# Recognition of a PilZ domain by a nanobody

A surface that mixes opposite charges with nonpolar patches poses a chemical problem: a binder must cover the greasy parts without stripping polar groups of water and leaving them unpaired. The target here, a PilZ domain-containing protein from Rhizobiaceae, offers such a surface to a 125-residue nanobody. The structures are models, and every effect on binding is a prediction drawn from them, not a measurement.

Target sequence: MSMLMHVADAKPGQPTTLYKHFYIERPCRILVVGQHLKTKKKYRALLRHISIGGAMLDFSANILLPHHFFLEIEGFREEIGSSLVHRRGTELGLRFNMPLETGFVSRLIRMDFASGAI

Starting nanobody: QVQLVETGGGLVQTGGSLRLSCKASGRTSSISALGWFRQAPGKERDFVAKIFVRVGFTTYADSVKGRFTISRDNASNMVYLLMNNLKPEDTAVYYCAAQYRPPPGYSTLNQPWYWGQGTQVTVSS

The predicted pose of the binder on its target:
Amino acid sequence: MSMLMHVADAKPGQPTTLYKHFYIERPCRILVVGQHLKTKKKYRALLRHISIGGAMLDFSANILLPHHFFLEIEGFREEIGSSLVHRRGTELGLRFNMPLETGFVSRLIRMDFASGAI
Amino acid sequence: QVQLVETGGGLVQTGGSLRLSCKASGRTSSISALGWFRQAPGKERDFVAKIFVRVGFTTYADSVKGRFTISRDNASNMVYLLMNNLKPEDTAVYYCAAQYRPPPGYSTLNQPWYWGQGTQVTVSS
Repeated sequence: MSMLMHVADAKPGQPTTLYKHFYIERPCRILVVGQHLKTKKKYRALLRHISIGGAMLDFSANILLPHHFFLEIEGFREEIGSSLVHRRGTELGLRFNMPLETGFVSRLIRMDFASGAI
Repeated sequence: QVQLVETGGGLVQTGGSLRLSCKASGRTSSISALGWFRQAPGKERDFVAKIFVRVGFTTYADSVKGRFTISRDNASNMVYLLMNNLKPEDTAVYYCAAQYRPPPGYSTLNQPWYWGQGTQVTVSS
């Protein structure tokens, strides 16, 4: 029997792993800004899990990631400020610096729905 | 569950090439990713490459990037690993692997891999 795995709903001051995460498969990019703030390097990734507080990606570029960077999701122009939580092999966990709106997350999940997510 | 059968292993000289094949059968409709792992004697099983079947996104271990290519035939449930410029350190048993998509509405951070029986690749100096 499959068990529903949840992180608890976030409270002020709680870790981002406490948000409910949803499965997704959507191309995205990690944007790394140089020390001069005028250079942006973009690296392809695949968004695998998302919540209002964070995401997990598949990421395999051979670079050292800074603690802070941006996430850009295919189909959306927003550069989402993010912080590195962990990196294990091709798995990249991140926290959003500001929680996303629930409406944005819901819309993103619905856009992925017709692609065979179910 | 899914059944995975690898073929194409063998003995090859340093600098040579091989193409591994894997046929997926059984319960295949909800597979999210297919991939390859390898295990050298006395070592743990290491990730090599994977492909997400719906979107075609690929990832590679650093040690094989630029030399190995994973690909998939949509019509036949076949996945391939083209291995170029082989080195003695590539010697290992190579396993085809599959992950299933988690149920909708669930947060499941780790999905198990299902494995084939493996095929031996030996790279001679």

Numbering is sequential along each chain and follows no antibody scheme. All mutations are in the binder, and each design is built on the running best, initially the starting nanobody.

1. F57L+Y106G. Binder F57, in CDR2, rests on target R44, A45, L46 and D58, while Y106, in CDR3, grazes target H21, F22 and Y23. Predicted binding after these mutations is much weaker. No reliable pose emerges. Both changes remove an aromatic ring, and glycine may also loosen the loop.

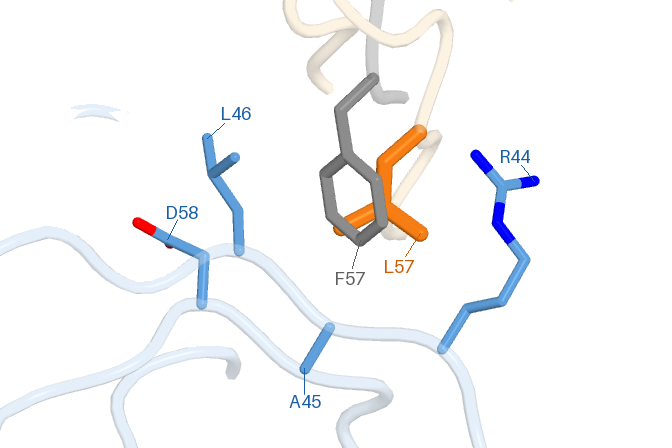
F57L near target R44, A45, L46 and D58; close-ups show old side chains gray, new ones orange and target residues blue. Throughout, dashed lines are the polar contacts of just the one model drawn; a bond that most other predictions lack is treated as absent in the text.

2. R54D+P104Y+Y106L. Binder R54, in CDR2, forms salt bridges with target E25 and D112. In CDR3, P104 has no lasting contact and Y106 only light ones. Together, the mutations push predicted binding sharply downward. The model finds no convincing placement, plausibly because aspartate would face two like charges.

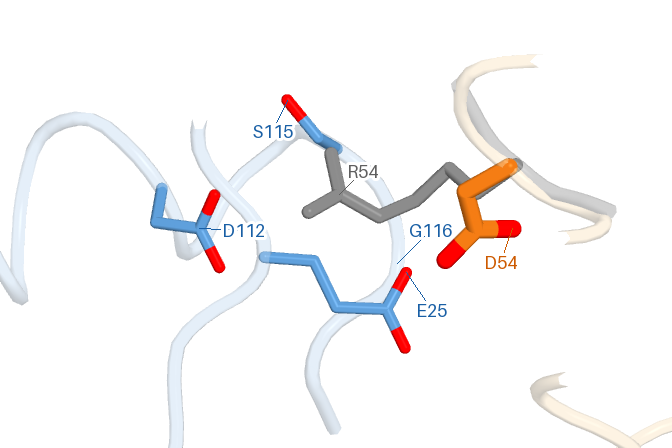
R54D, laid onto the earlier pose, with target E25 and D112.

3. R54K+T108A. Besides its salt bridges, binder R54 hydrogen-bonds to the backbone of target E25 and lies against G116. T108, in CDR3, brushes target H49. The computed outcome, against the running best, is a large loss. In a shifted pose, lysine keeps the bridge to target D112 and touches A117 but loses E25, while alanine meets target Y23. Charge alone may not replace arginine's ability to span several partners.

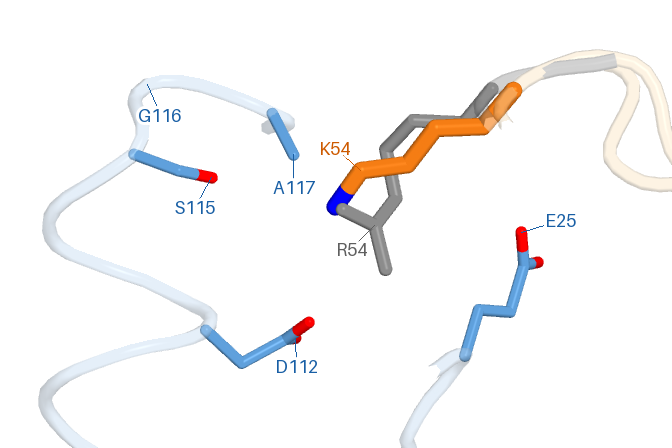
R54K with target E25, D112 and A117.

4. F57Y+P102R. Binder F57 covers the patch around target L46, and P102, in CDR3, sits against target Y23. In this binder, the pair is predicted to impair binding severely. The pose is unresolved. A poorly accommodated hydroxyl or the loss of proline's rigidity could be responsible.

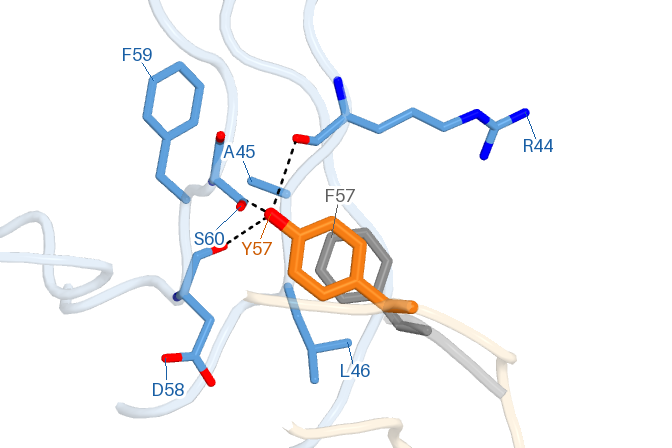
F57Y with target A45, L46 and D58.

5. F57E+Y106I+S107D. Binder F57 contacts target L46 and D58, Y106 skims target H21 through Y23, and neighboring S107 leans on target H21. The variant shows greatly reduced binding in the model. No dependable complex forms. Glutamate would bring a charge onto a partly nonpolar patch beside an acid, a likely penalty.

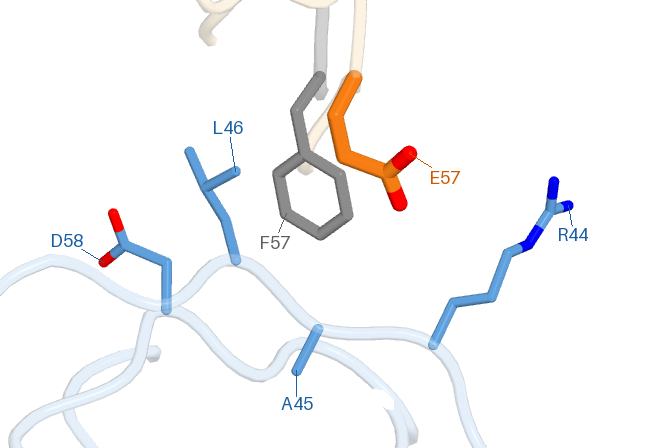
F57E with target R44, L46 and D58.

6. F52E+R101K. Binder F52, in CDR2, lies across target L46, R48 and D58, and R101, in CDR3, lies against target Y23. Binding after this pair is predicted to be far weaker. The placement is uncertain. Glutamate could pair with target R48, but it would probably repel D58 and cover L46 poorly.

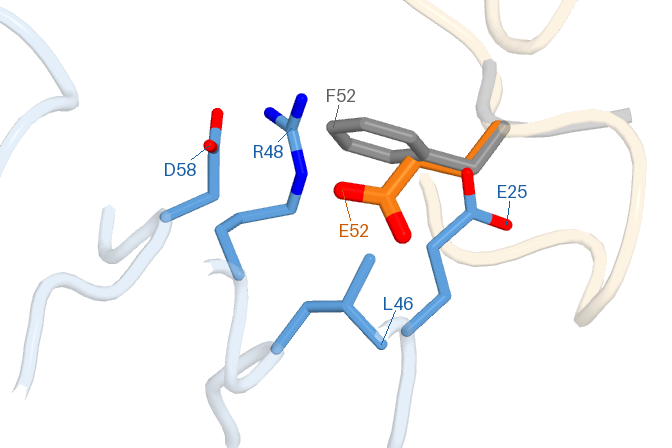
F52E, laid onto the earlier pose, with target L46, R48 and D58.

7. P104D+G105T. In CDR3, binder P104 has no steady partner and G105 only grazes target K20. These mutations push predicted binding upward, and the design becomes the running best. The pose shifts, and T105 makes a backbone-to-backbone hydrogen bond with target Y23 and touches F113. D104 remains unengaged. Binder Y106 and T108 gain packing as L109 loses it, suggesting that the two changes reseat the loop.

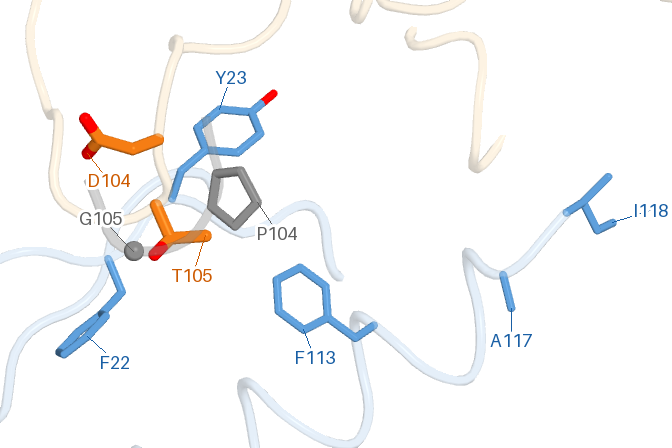
G105T and P104D with target F22, Y23 and F113.

8. F57E+Y106F. Binder F57 still covers the target's L46 patch, and Y106 now rests on target K20 and F22. Relative to the running best, the predicted outcome is a heavy loss. The binder moves, with E57 forming a salt bridge to target R44 and F106 reaching target S2 and M3. Binder R54 loses hydrogen bonds to target E25 and S115. The new ion pair apparently cannot repay what is surrendered.

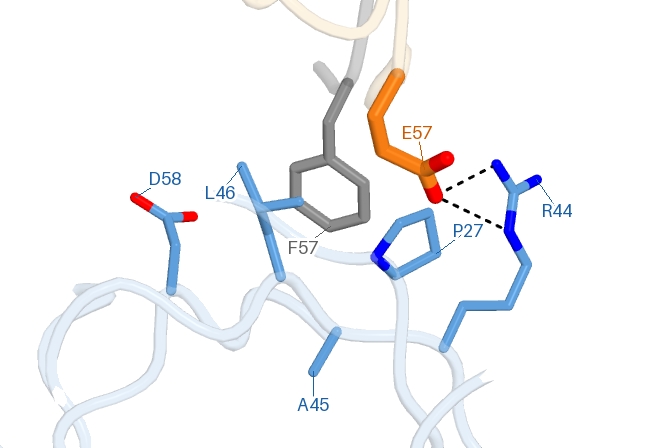
F57E with target R44, A45 and L46.

9. F57Y+R101Q. Binder F57 lies on target A45 and L46, and R101 on target Y23. Introducing the pair strongly impairs modelled binding. No trustworthy pose results. This second setback with tyrosine casts suspicion on the hydroxyl, although glutamine also removes a cation from beside an aromatic ring.

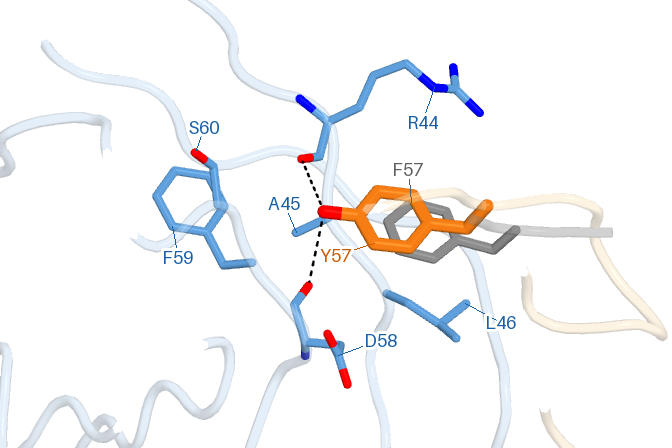
F57Y with target L46, D58 and F59.

10. F52Y+T59S+N110D. Binder F52 packs against target L46, R48 and D58, and T59, also in CDR2, against target D58, S60 and T90. N110, in CDR3, has no stable contact. This variant shows improved predicted binding and becomes the running best. Y52 retains the packing and adds hydrogen bonds to target R48 and D58. S59 also bonds to target D58, while D110 has no steady partner. Satisfying these charged groups while keeping the ring probably helps, though no mutation is tested alone.

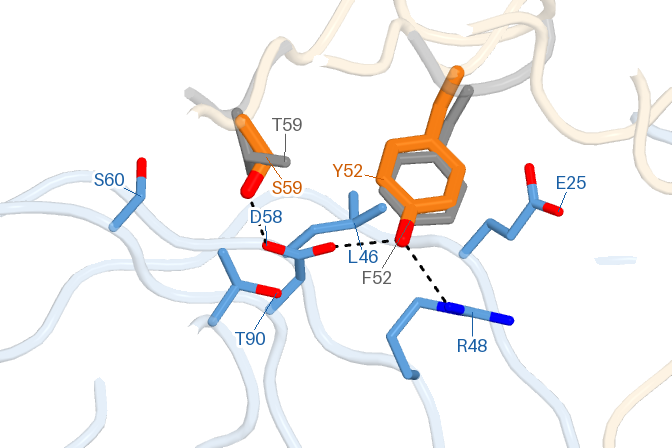
F52Y and T59S with target L46, R48 and D58.

11. R54Y+Y106H. Binder R54 engages target E25, D112 and G116, while Y106 contacts target K20 and F22. Expected binding after the changes is much weaker. The model settles on no clear pose. Tyrosine cannot form a salt bridge, and like aspartate and lysine it lacks the guanidinium group that seems to suit this acidic spot.

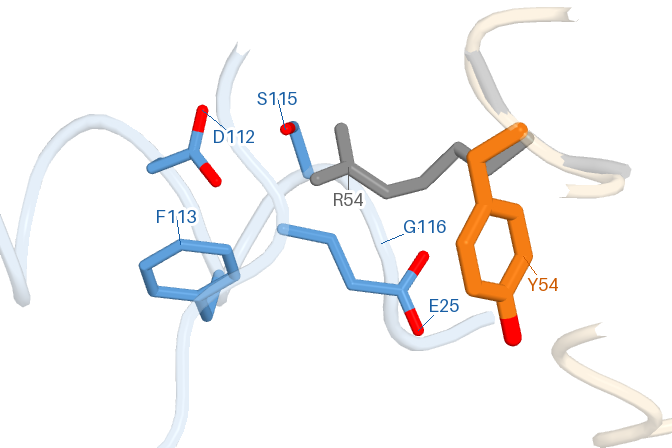
R54Y, laid onto the earlier pose, with target E25 and D112.

12. S32N+T108S. Binder S32, in CDR1, hydrogen-bonds to target Y23 and E25, and T108 touches target H21 and H49. The pair drives computed binding steeply downward. The pose shifts, leaving N32 with only glancing contacts and S108 with none that persist. Asparagine may fit serine's niche badly, and the lost methyl group at 108 may cost packing.

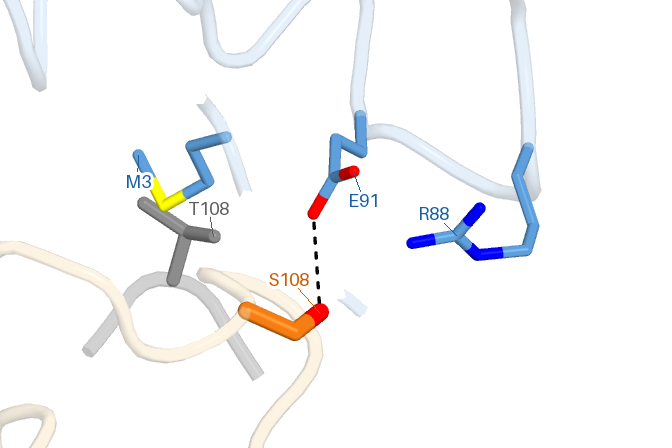
T108S, with the old binder laid onto the new pose, and target M3, R88 and E91.

13. A33V+T108P. Binder A33, in CDR1, makes no regular target contact, while T108 meets target H21 and H49. Against the running best, the predicted outcome is a gain, and both mutations are carried forward. V33 stays off the target, and P108 keeps only target H21. Elsewhere, binder Y52 reaches target E25 and R101 bonds to the backbone of target Y23. The benefit may be indirect, with proline stiffening CDR3 or valine adjusting the binder's internal packing.

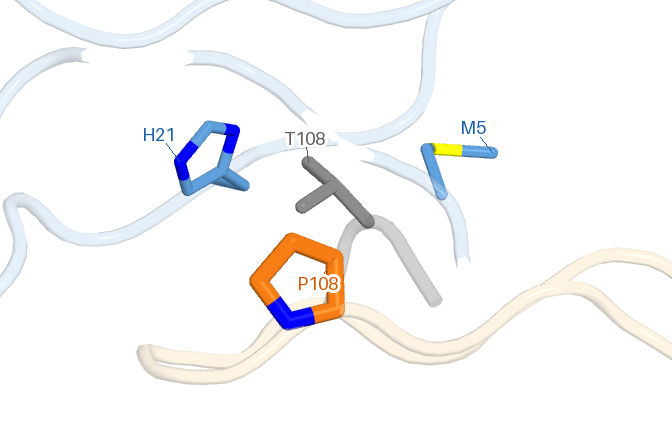
T108P, with the old binder laid onto the new pose, and target M5 and H21.

14. S59I+P108G. Binder S59 hydrogen-bonds to target D58 and the backbone of target F59, and P108 rests on target H21. These mutations impair predicted binding. In an altered pose, I59 merely touches target D58, G108 disengages, and binder K50 loses a salt bridge to target E91. Isoleucine has no hydroxyl for those hydrogen bonds, and glycine probably relaxes the loop.

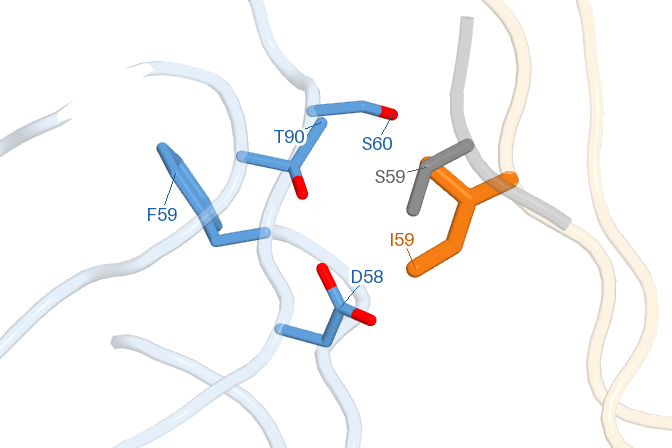
S59I with target D58, F59 and S60.

15. F57Q+L109F. Binder F57 now spans target A45, L46, D58, F59 and S60, whereas L109, in CDR3, just reaches target M3. The variant shows sharply reduced binding in the prediction. The pose changes, and Q57 retains only target L46. F109 finds target P15, T17, M56 and H86, but this new packing seems a poor exchange for the CDR2 contacts lost.

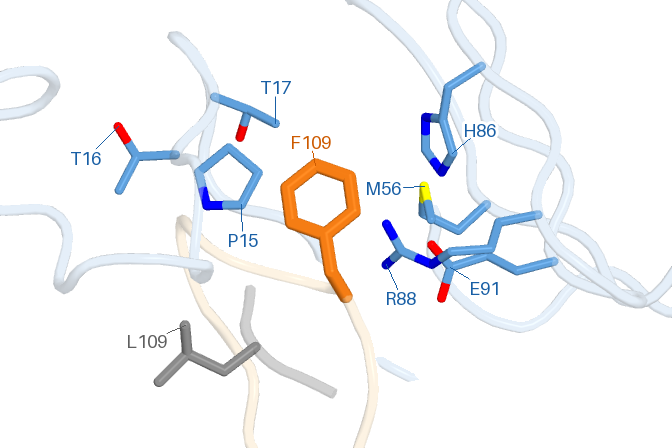
L109F, with the old binder laid onto the new pose, and target P15, T17, M56 and H86.

16. S32Y+D110M. Binder S32 now only skims target Y23 and E25, while D110 has come to touch target L4 and form a salt bridge with target R88. Modelled binding after these mutations is far weaker. Y32 packs against target Y23 and E25, but M110 finds no partner, and the shifted binder loses Y52's hydrogen bond to target R48. The missing charge, the added bulk or both may be at fault.

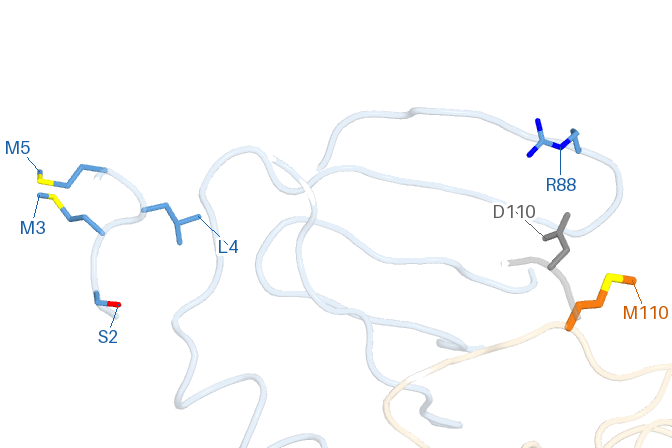
D110M with target L4 and R88.

17. F57L+T58Q. Binder F57 covers its broad patch around target L46, and adjacent T58 lightly touches target F59 and S60. The changes send predicted binding far downward. No credible pose is found. Leucine has now fared poorly with two different companions, suggesting that this surface needs a flat ring as well as hydrophobicity.

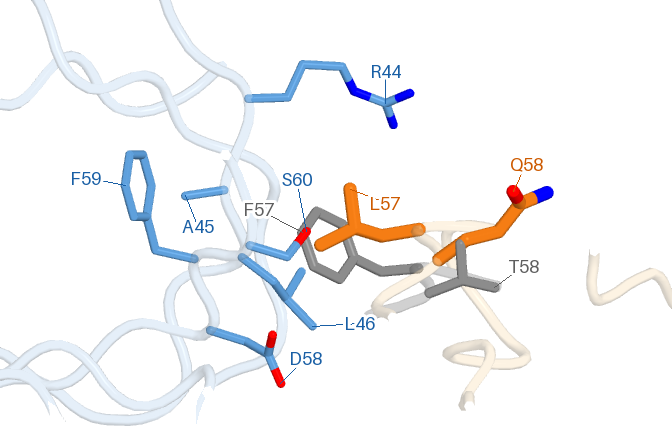
F57L and T58Q with target L46, F59 and S60.

18. Y52F+P102L+D110P. Binder Y52 hydrogen-bonds to target R48 and D58, P102 contacts target Y23 and H49, and D110 pairs with target R88. Compared with the running best, the computed outcome is a large loss. F52 keeps most of its packing but neither hydrogen bond, L102 only grazes target Y23, and P110 disengages. Binder R101 also loses its bond to the target backbone. These losses probably add up.

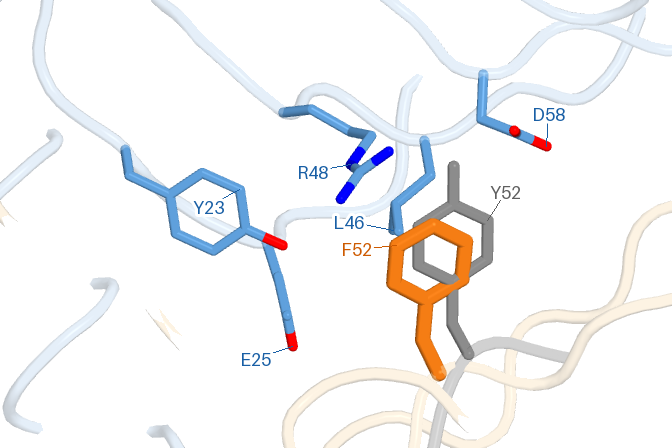
Y52F with target L46, R48 and D58.

The best overall is design 13, predicted to bind far better than the starting nanobody. It carries A33V+F52Y+T59S+P104D+G105T+T108P+N110D.

Final nanobody: QVQLVETGGGLVQTGGSLRLSCKASGRTSSISVLGWFRQAPGKERDFVAKIYVRVGFTSYADSVKGRFTISRDNASNMVYLLMNNLKPEDTAVYYCAAQYRPPDTYSPLDQPWYWGQGTQVTVSS

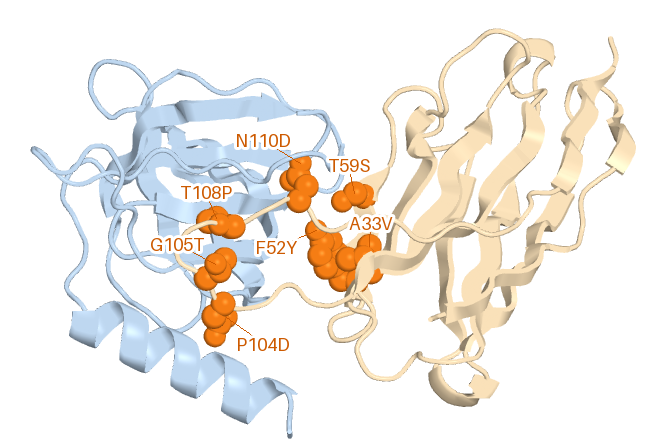
The final complex, with the target pale blue, the binder pale orange and side chains that differ from the start as orange spheres.

Because mutations always came in groups, the preferences at single positions are inferences. In CDR2, the predictions favor phenylalanine at 57 over target A45 and L46, and arginine at 54 between target E25 and D112. They also favor tyrosine at 52 and serine at 59, whose hydroxyls share target D58. Binder K50, never varied, adds salt bridges to target D58 and E91.

In CDR3, the models favor a loop that follows target Y19 through Y23. Binder R101, D104 and T105 hydrogen-bond to the backbone of that stretch, while P102, Y106 and P108 pack along it. An acid at 110 meets target R88.

The predictions argue against replacing binder F57, R54 or Y106, even conservatively. They also disfavor an acid at 52, larger side chains at 32, and giving up proline at 102 or 108. New contacts that come with the loss of the CDR2 network are not predicted to pay.